The target is RAT1 from Acrasis kona, or possibly one domain of it. The site is a patch of β-strands and adjoining loops, offering a mix of hydrophobic, polar and charged side chains to the binder, a 118-residue nanobody.

Target sequence: MTSFGPTKFAVGESLHTVKINLVPSKDVQHIKGSFTSEAQDDIISFSESSKSIEDDTITVQFKKSRQGDSKITITANIIACGETTCAMIEKTFEVLVADGSNTGAVNFSYAVELPRQ

Starting nanobody: QVQLVQSGGGLVQAGGSLRLSCAASVRISSILVIGWYRQAPGKQRELVADILADGKTYYADSGKGRFTISRDNAKNTVYLQMNRLKPEDTAVYYCHAIISSSPRKEAWGQGTQVTVSS

Backbone model:
């Protein structure tokens, strides 16, 4: 489990964006896969709850419907390829969401390594 | 260049089955990962299933339990068996392969329409 935030987003109709950039470590040369997103409660509503990883990035878009702290749980199935092998990595991320004024995109990073053989 | 030639697809009623085929111009045992994406109108392309060179398989949640990816090395062909099809499975299905990572080498199939009527 990797936790990010808290990120302070505005309540309302603004569509907020959280990005987790998957950074290939030394032996990883290609990343693909998919993820699902789940909100702790109805403070957060998603435009889509399941997506593929694009451009080495997990992108989650949502609205914050009312005041209060909340949490987004992202379960990612990452396929990481090195020179001769690919491996499947299941990773869970947690994005803490709090009240604030942010209406733009917020970026986080996570290093992806091939599992030790 | 590596070419991926798709076949199968078409119109089917909900609850039915289809098998998609993807024939590669190179030995599929040398491909790092090969599998299927799909794209419904107005939606982003999504990964459906992959088979890795060592034979391990991955399935996205949308098709898990209903879809099976397999390969026939003698025919250089990968198959996607789709059972208990639902209208939400309607999309263009694309075969995709990562042939090598360094240099980065990928190939896409031409796409095939799958339409599931209620």
């Amino acid at each position: 489990m990797t936790s990010f935030g808290p990120t302070k987003f505005a309540v309302g109709e603004s569509l907020h964006t959280v990005k987790i950039n998957l950074v290939p470590s030394k032996d990883v040369q290609h990343i693909k896969g998919s993820f699902t997103s789940e909100a702790q409660d109805d403070i957060i509503s998603f435009s889509e709850s399941s997506k593929s990883i694009e451009d080495d990035t997990i992108t989650v878009q949502f609205k914050k419907s009312r005041q209060g702290d909340s949490k987004i749980t992202i379960t990612a199935n990452i396929i990481a390829c090195g020179e001769t092998t690919c491996a499947m990595i299941e990773k869970t991320f947690e994005v803490l969401v709090a009240d604030g004024s942010n209406t733009g995109a917020v970026n986080f990073s996570y290093a992806v390594e091939l599992p030790r053989q | 260049q590596v070419q991926l030639v798709q076949s199968g697809g078409g119109l089917v009623q909900a609850g039915g089955s289809l098998r998609l085929s993807c024939a590669a111009s190179v030995r599929i045992s040398s491909i790092l990962v090969i599998g299927w994406y799909r794209q419904a109108p107005g939606k982003q392309r999504e990964l459906v299933a992959d088979i890795l060179a060592d034979g391990k398989t991955y399935y996205a949640d949308s098709g898990k339990g209903r879809f099976t990816i397999s390969r026939d090395n003698a025919k250089n062909t990968v198959y996607l068996q789709m059972n208990r099809l639902k209208p939400e499975d309607t999309a263009v299905y694309y075969c995709h392969a990562i042939i090598s990572s360094s240099p980065r080498k990928e190939a896409w199939g031409q796409g095939t329409q799958v339409t599931v009527s209620s």

All the structures and binding outcomes here come from prediction, and none has been measured. Numbering runs sequentially along each chain and follows no antibody scheme. Mutations are always in the nanobody, and each step is compared with the parent sequence, meaning the best design so far.

The first step pairs Ala53 to Arg in CDR2 with Ile99 to Leu in CDR3. Neither original residue has a steady contact with the target. Predicted binding is improved, and both mutations enter the parent sequence. Arg53 hydrogen-bonds to the backbone of target Thr84, while Leu99 makes no steady contact. Arginine's reach is a plausible explanation, though the two mutations are not tested separately.

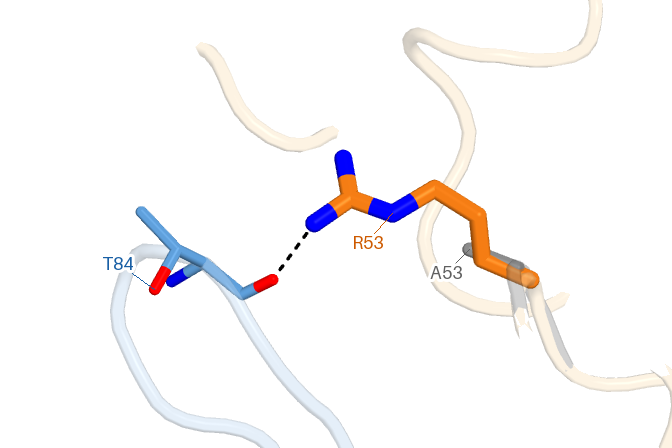
Ala53 to Arg near target Thr84, with the old side chain in gray, the new one in orange and target residues in blue. The close-ups each come from a single predicted structure, whose polar contacts are dashed; the discussion ignores those that don't recur across predictions.

Next is Pro103 to Asn, at a CDR3 position with no steady target contact. The calculation favors it, so it is carried forward. Asn103 makes no steady contact either, but its neighbors gain hydrogen bonds: Ser100 to the backbone of target Glu83, and Ser101, through its own backbone, to target Gln29 and the Glu83 backbone. Removing proline's constraint probably lets the loop settle against the target.

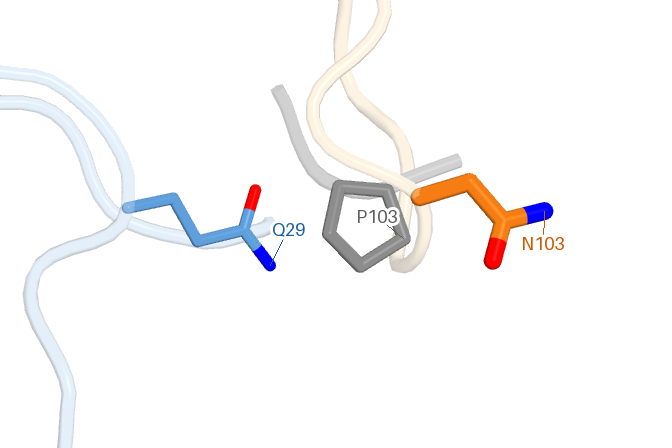
Pro103 to Asn, shown with target Gln29.

Leu32 to Phe in CDR1 comes together with Arg104 to Ile in CDR3. Leu32 rests against target Thr84, Thr85 and Cys86, and Arg104 lies along target Gln29 and hydrogen-bonds to its backbone. The pair is predicted to be severely damaging. No reliable binding arrangement emerges, so crowding by the ring and loss of the arginine's bond both remain possible causes.

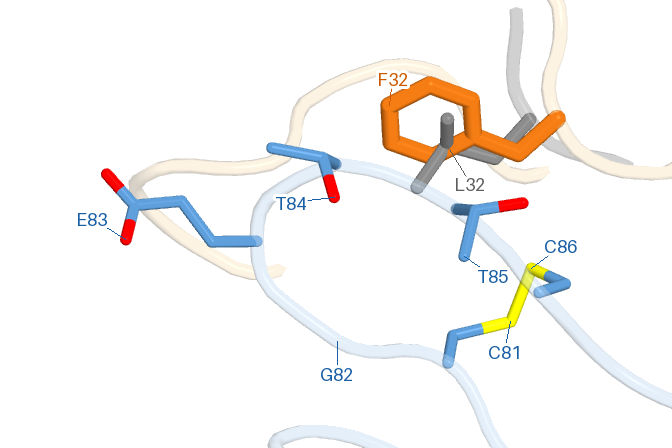
Leu32 to Phe beside target residues Cys81 through Cys86.

Lys56 to Ile alters a CDR2 residue that only grazes target Met88. This variant underperforms in silico. Isoleucine gets no better hold on Met88, while Leu52 shifts from target Met88 to Ala87 and Arg104 trades its bond to target Gln29 for one to His30. These small rearrangements do not clearly explain the result.

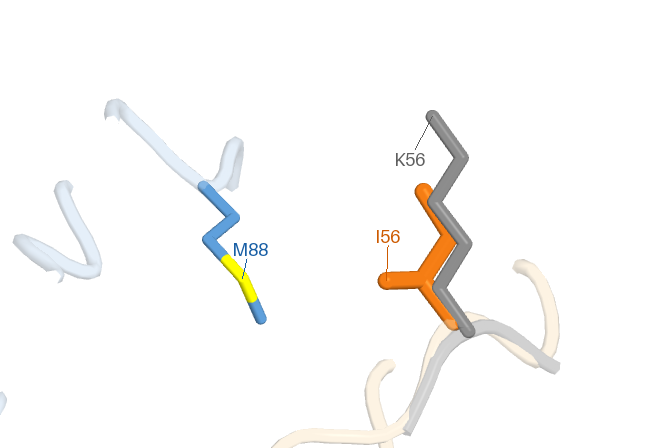
Lys56 to Ile next to target Met88.

Leu32 to Ala shortens the side chain lying on target Thr84, Thr85 and Cys86. Predicted binding is sharply reduced. Alanine only brushes Thr84 and Cys86, and Ser100, Ser101 and Arg104 each lose a hydrogen bond to the target. The leucine's bulk seems to supply packing of its own and also to help hold CDR3 in place.

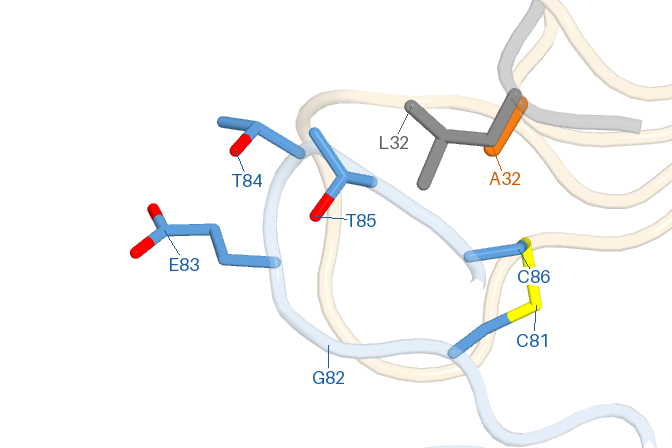
Leu32 to Ala, with target Cys81 through Cys86.

In CDR2, Leu52 to Phe replaces a residue that sits on target Cys86 and Met88. The mutation is predicted to be tolerated, with no gain, and the parent sequence stands. The ring keeps both contacts and reaches target Ile79, which Asp50 stops touching. This hydrophobic surface apparently has room for either side chain.

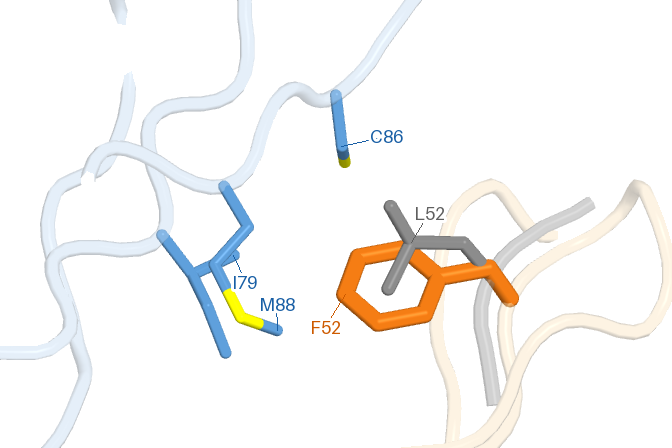
Leu52 to Phe among target Ile79, Cys86 and Met88.

Tyr58 to Glu, also in CDR2, removes a ring that hydrogen-bonds to target Ser34 and covers Asn77, Ile79 and Met88. Predicted binding is essentially unchanged, so the mutation is not kept. Glu58 hydrogen-bonds to Asn77 and still touches Met88. In the framework, Arg45 gains a salt bridge to target Glu54 and a backbone bond to target Ser50, and Asp61 meets target Thr36. Either these gains offset the losses or the tyrosine contributes little.

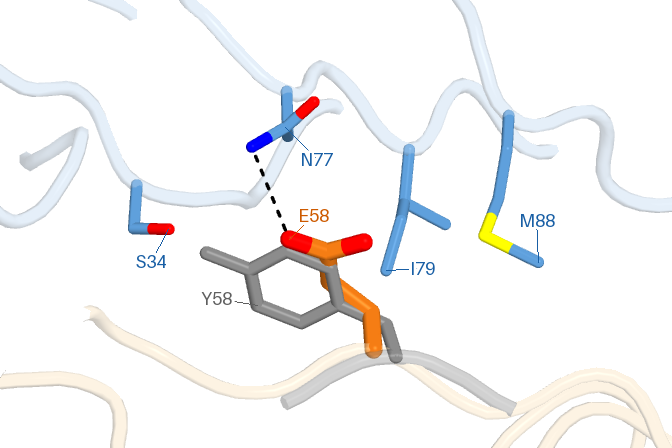
Tyr58 to Glu, with target Ser34, Asn77, Ile79 and Met88.

Leu52 to Pro returns to the residue covering target Cys86 and Met88. The calculation strongly disfavors it and gives no trustworthy complex. Proline has less reach than leucine or phenylalanine and lacks a backbone NH, so it may both give up the packing and distort CDR2.

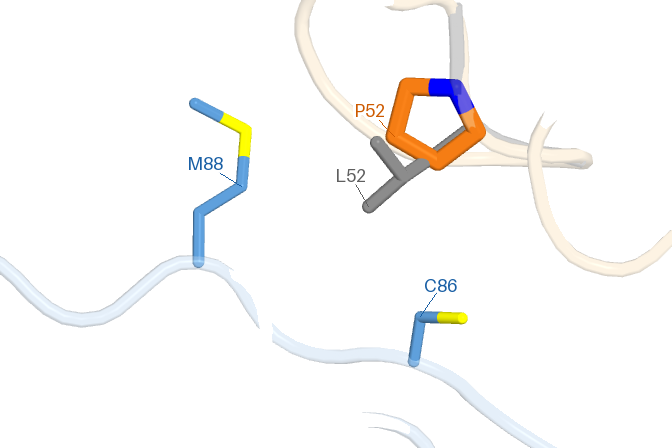
Leu52 to Pro, laid onto the earlier design's pose near target Cys86 and Met88.

Asp50 to Arg reverses the charge of a CDR2 residue that forms a salt bridge with target Lys32 and touches target Ile79. The variant underperforms badly in silico, and its placement on the target is uncertain. The likely reason is that a longer, positive side chain now faces the lysine, turning attraction into repulsion.

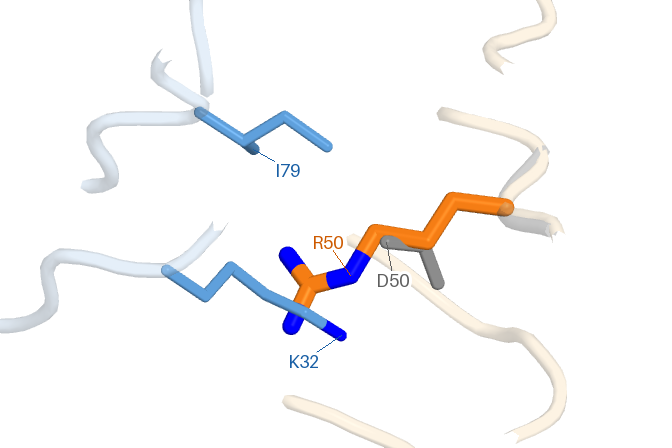
Asp50 to Arg, laid onto the earlier design's pose near target Lys32 and Ile79.

The next step combines Arg53 to Thr with Ser101 to His. Arg53 bonds to the backbone of target Thr84, and the Ser101 backbone bonds to target Gln29 and Glu83. Predicted binding is reduced. Thr53 has no steady contact. His101 keeps the backbone bond to Glu83, adds another bond to it and leans on Glu83 and Thr84, but the Gln29 bond goes, as do Ser100's bond and Ile98's contact with target Cys81. Either mutation could be responsible.

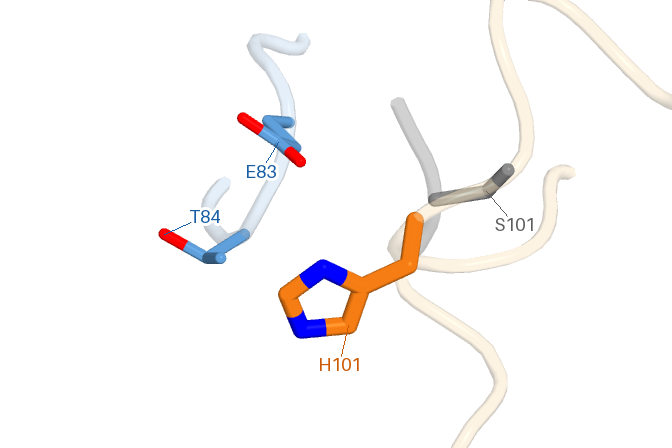
Ser101 to His beside target Glu83 and Thr84.

Ser102 to Gly trims a CDR3 residue in only faint contact with target Gln29 and Glu83. It is predicted to be damaging. Glycine makes no steady contact, but so little is lost that the contacts hardly account for the drop. Added loop flexibility is one possibility.

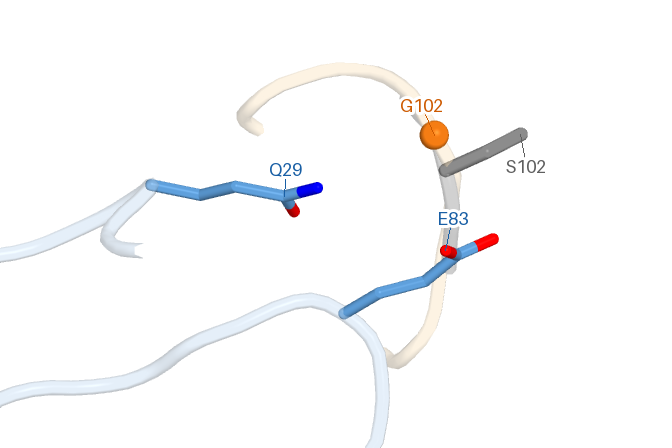
Ser102 to Gly, with target Gln29 and Glu83.

Leu32 to His puts a polar ring where leucine meets target Thr84, Thr85 and Cys86. The calculation disfavors this by a wide margin. His32 touches target Cys81, Thr84 and Cys86 and hydrogen-bonds to the backbones of Gly82 and Glu83, while Ser100 and Ser101 lose their bonds to the target. Histidine may be competing with CDR3 for the same loop, so its new bonds come at a price.

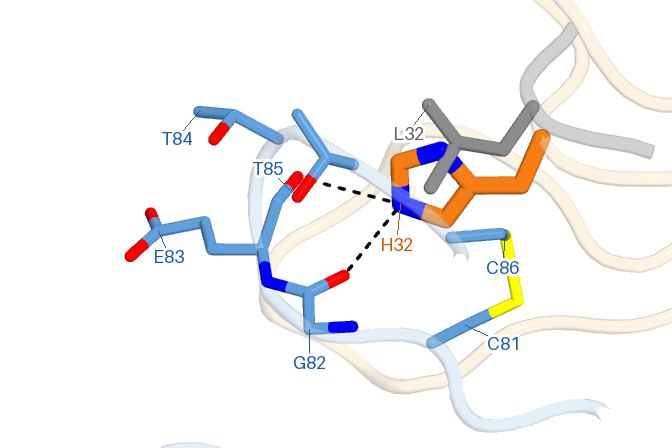
Leu32 to His against target Cys81 through Cys86.

Tyr58 to Leu revisits the residue that bonds to target Ser34 and lies over Asn77, Ile79 and Met88. It outperforms the parent sequence in silico and is carried forward. Leucine gives up the hydrogen bond but keeps the packing, while Leu52 now reaches target Ile79 and Asp61 touches target Thr36. A more compact hydrophobic side chain probably lets the surfaces fit more closely. As with glutamate, the Ser34 bond looks dispensable.

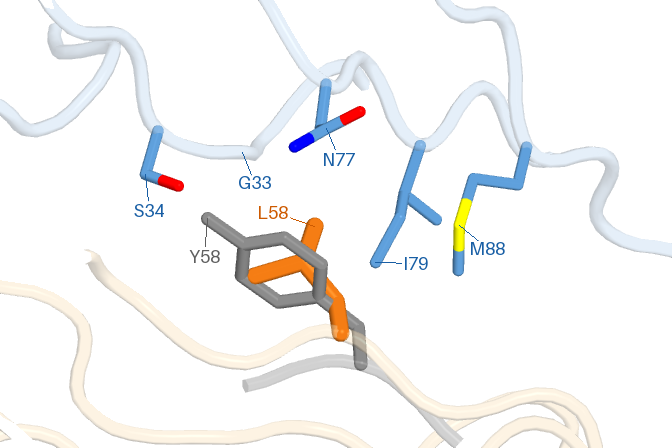
Tyr58 to Leu, with target Gly33, Ser34, Asn77, Ile79 and Met88.

Ser102 to Asp adds a charge to a residue that now rests on target Glu83. The calculation is about neutral, and serine stays. Asp102 keeps the contact despite bringing two negative charges close together, perhaps because water screens them. Set beside the glycine result, this suggests that having a side chain here matters more than its charge.

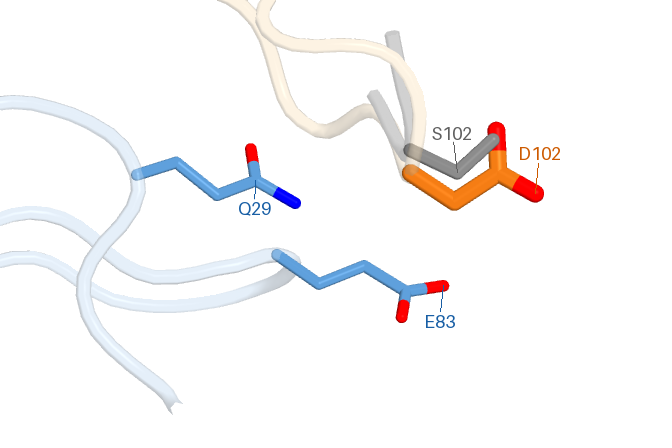
Ser102 to Asp near target Gln29 and Glu83.

Ser100 to Arg replaces the CDR3 serine that bonds to the backbone of target Glu83. Predicted binding is about the same, leaving the parent sequence in place. Arginine only skims target Glu83 and Thr84 and forms no salt bridge, while the Ser102 backbone gains a bond to target Gln29. One bond may simply be making up for another.

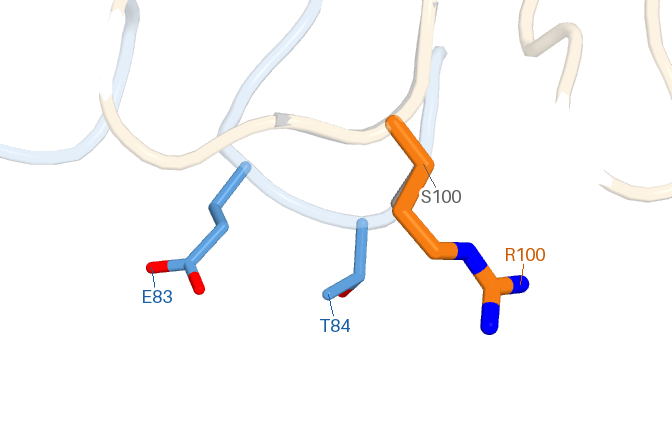
Ser100 to Arg beside target Glu83 and Thr84.

Lys56 to Ser is paired with Ser101 to Gly. The lysine lightly touches target Met88, and Ser101 makes backbone bonds to target Gln29 and Glu83. The combination is predicted to be tolerated but brings no advantage and is not kept. Ser56 stays marginal, and Gly101 retains the Glu83 backbone bond, which needs no side chain. The bond to Gln29 and Ser100's bond both disappear, so neither seems essential.

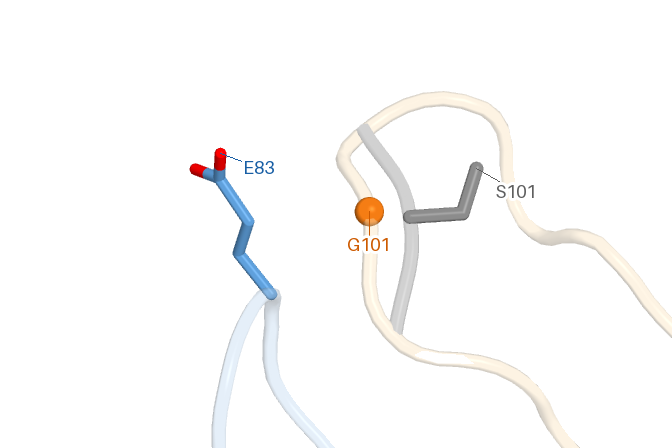
Ser101 to Gly next to target Glu83.

Leu32 to Arg accompanies Arg104 to Ser, changing the residue on target Thr84, Thr85 and Cys86 and the one bonded to target Gln29. Predicted binding falls steeply. Arg32 keeps the packing and, like histidine, bonds to the backbones of target Gly82 and Glu83, while Ser100 and Ser101 again lose their bonds. Ser104 makes a backbone bond to target His30. Competition with CDR3 would fit, although the loss of Arg104 may also contribute.

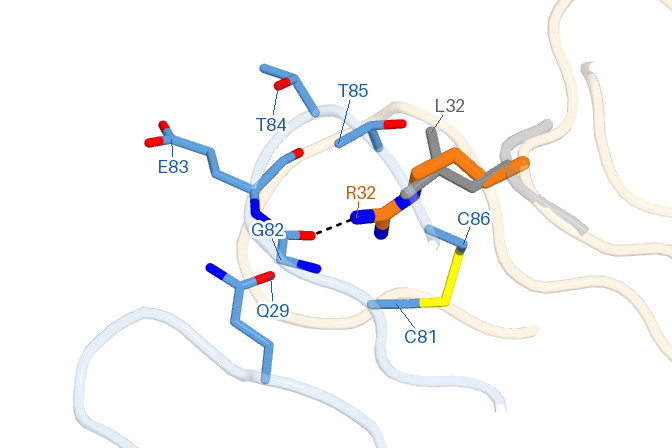
Leu32 to Arg, with target Gln29 and Cys81 through Cys86.

Asp50 to Pro is combined with Ile98 to Leu in CDR3. Asp50 pairs with target Lys32 and touches Ile79, while Ile98 sits against target His30 and Cys81. The pair is predicted to be very damaging. Leu98 preserves its contacts and Pro50 still touches Ile79, but the salt bridge is gone. Target Lys32 also loses a hydrogen bond from His96, though it gains one from Tyr37. The missing acid is the likeliest cause, but backbone strain from proline or an effect of Leu98 cannot be excluded.

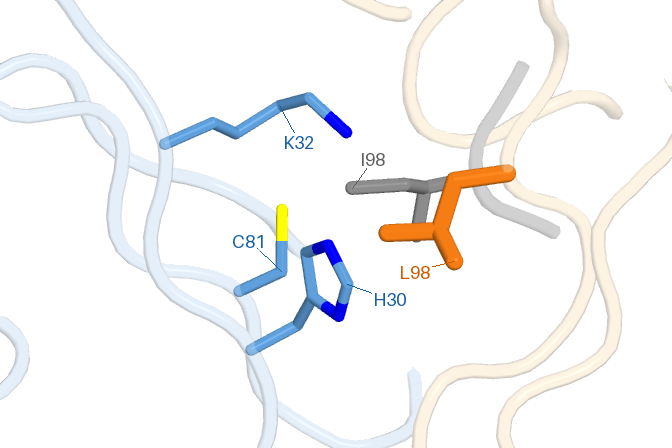
Ile98 to Leu among target His30, Lys32 and Cys81.

The best design overall carries Ala53 to Arg, Ile99 to Leu, Pro103 to Asn and Tyr58 to Leu. It far outperforms the starting nanobody in silico, and its interface is predicted with confidence.

Final nanobody: QVQLVQSGGGLVQAGGSLRLSCAASVRISSILVIGWYRQAPGKQRELVADILRDGKTLYADSGKGRFTISRDNAKNTVYLQMNRLKPEDTAVYYCHAILSSSNRKEAWGQGTQVTVSS

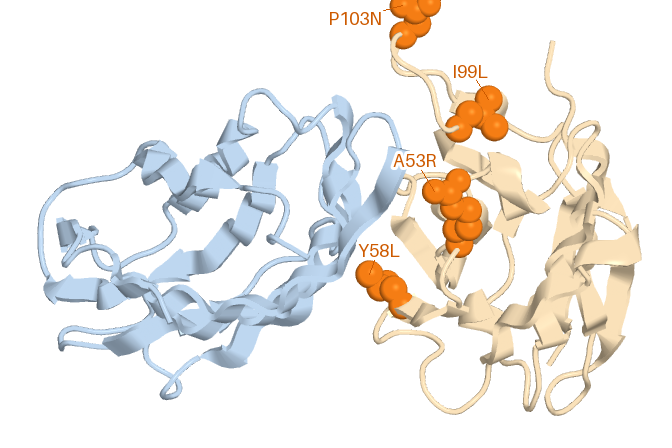
The final complex, with the target in pale blue, the nanobody in pale orange and the side chains that differ from the start as orange spheres.

For this target, the predictions favor a medium-sized aliphatic residue at binder position 32, with leucine lying on target Thr84 to Cys86, and an acid at binder position 50 facing target Lys32. The hydrophobic patch around target Ile79, Cys86 and Met88 is well served by leucine or phenylalanine at binder position 52 and leucine at 58. Arg53, Ile98 and Arg104 make contacts that seem worth keeping, although none is tested alone.

In CDR3, the predictions favor asparagine over proline at 103 and a loop that lies against target Gln29 and Glu83, with some freedom in the side chains at 100 to 102. They argue against shrinking Leu32 or making it polar, a positive charge at 50, proline at 50 or 52, isoleucine at 56 and glycine at 102.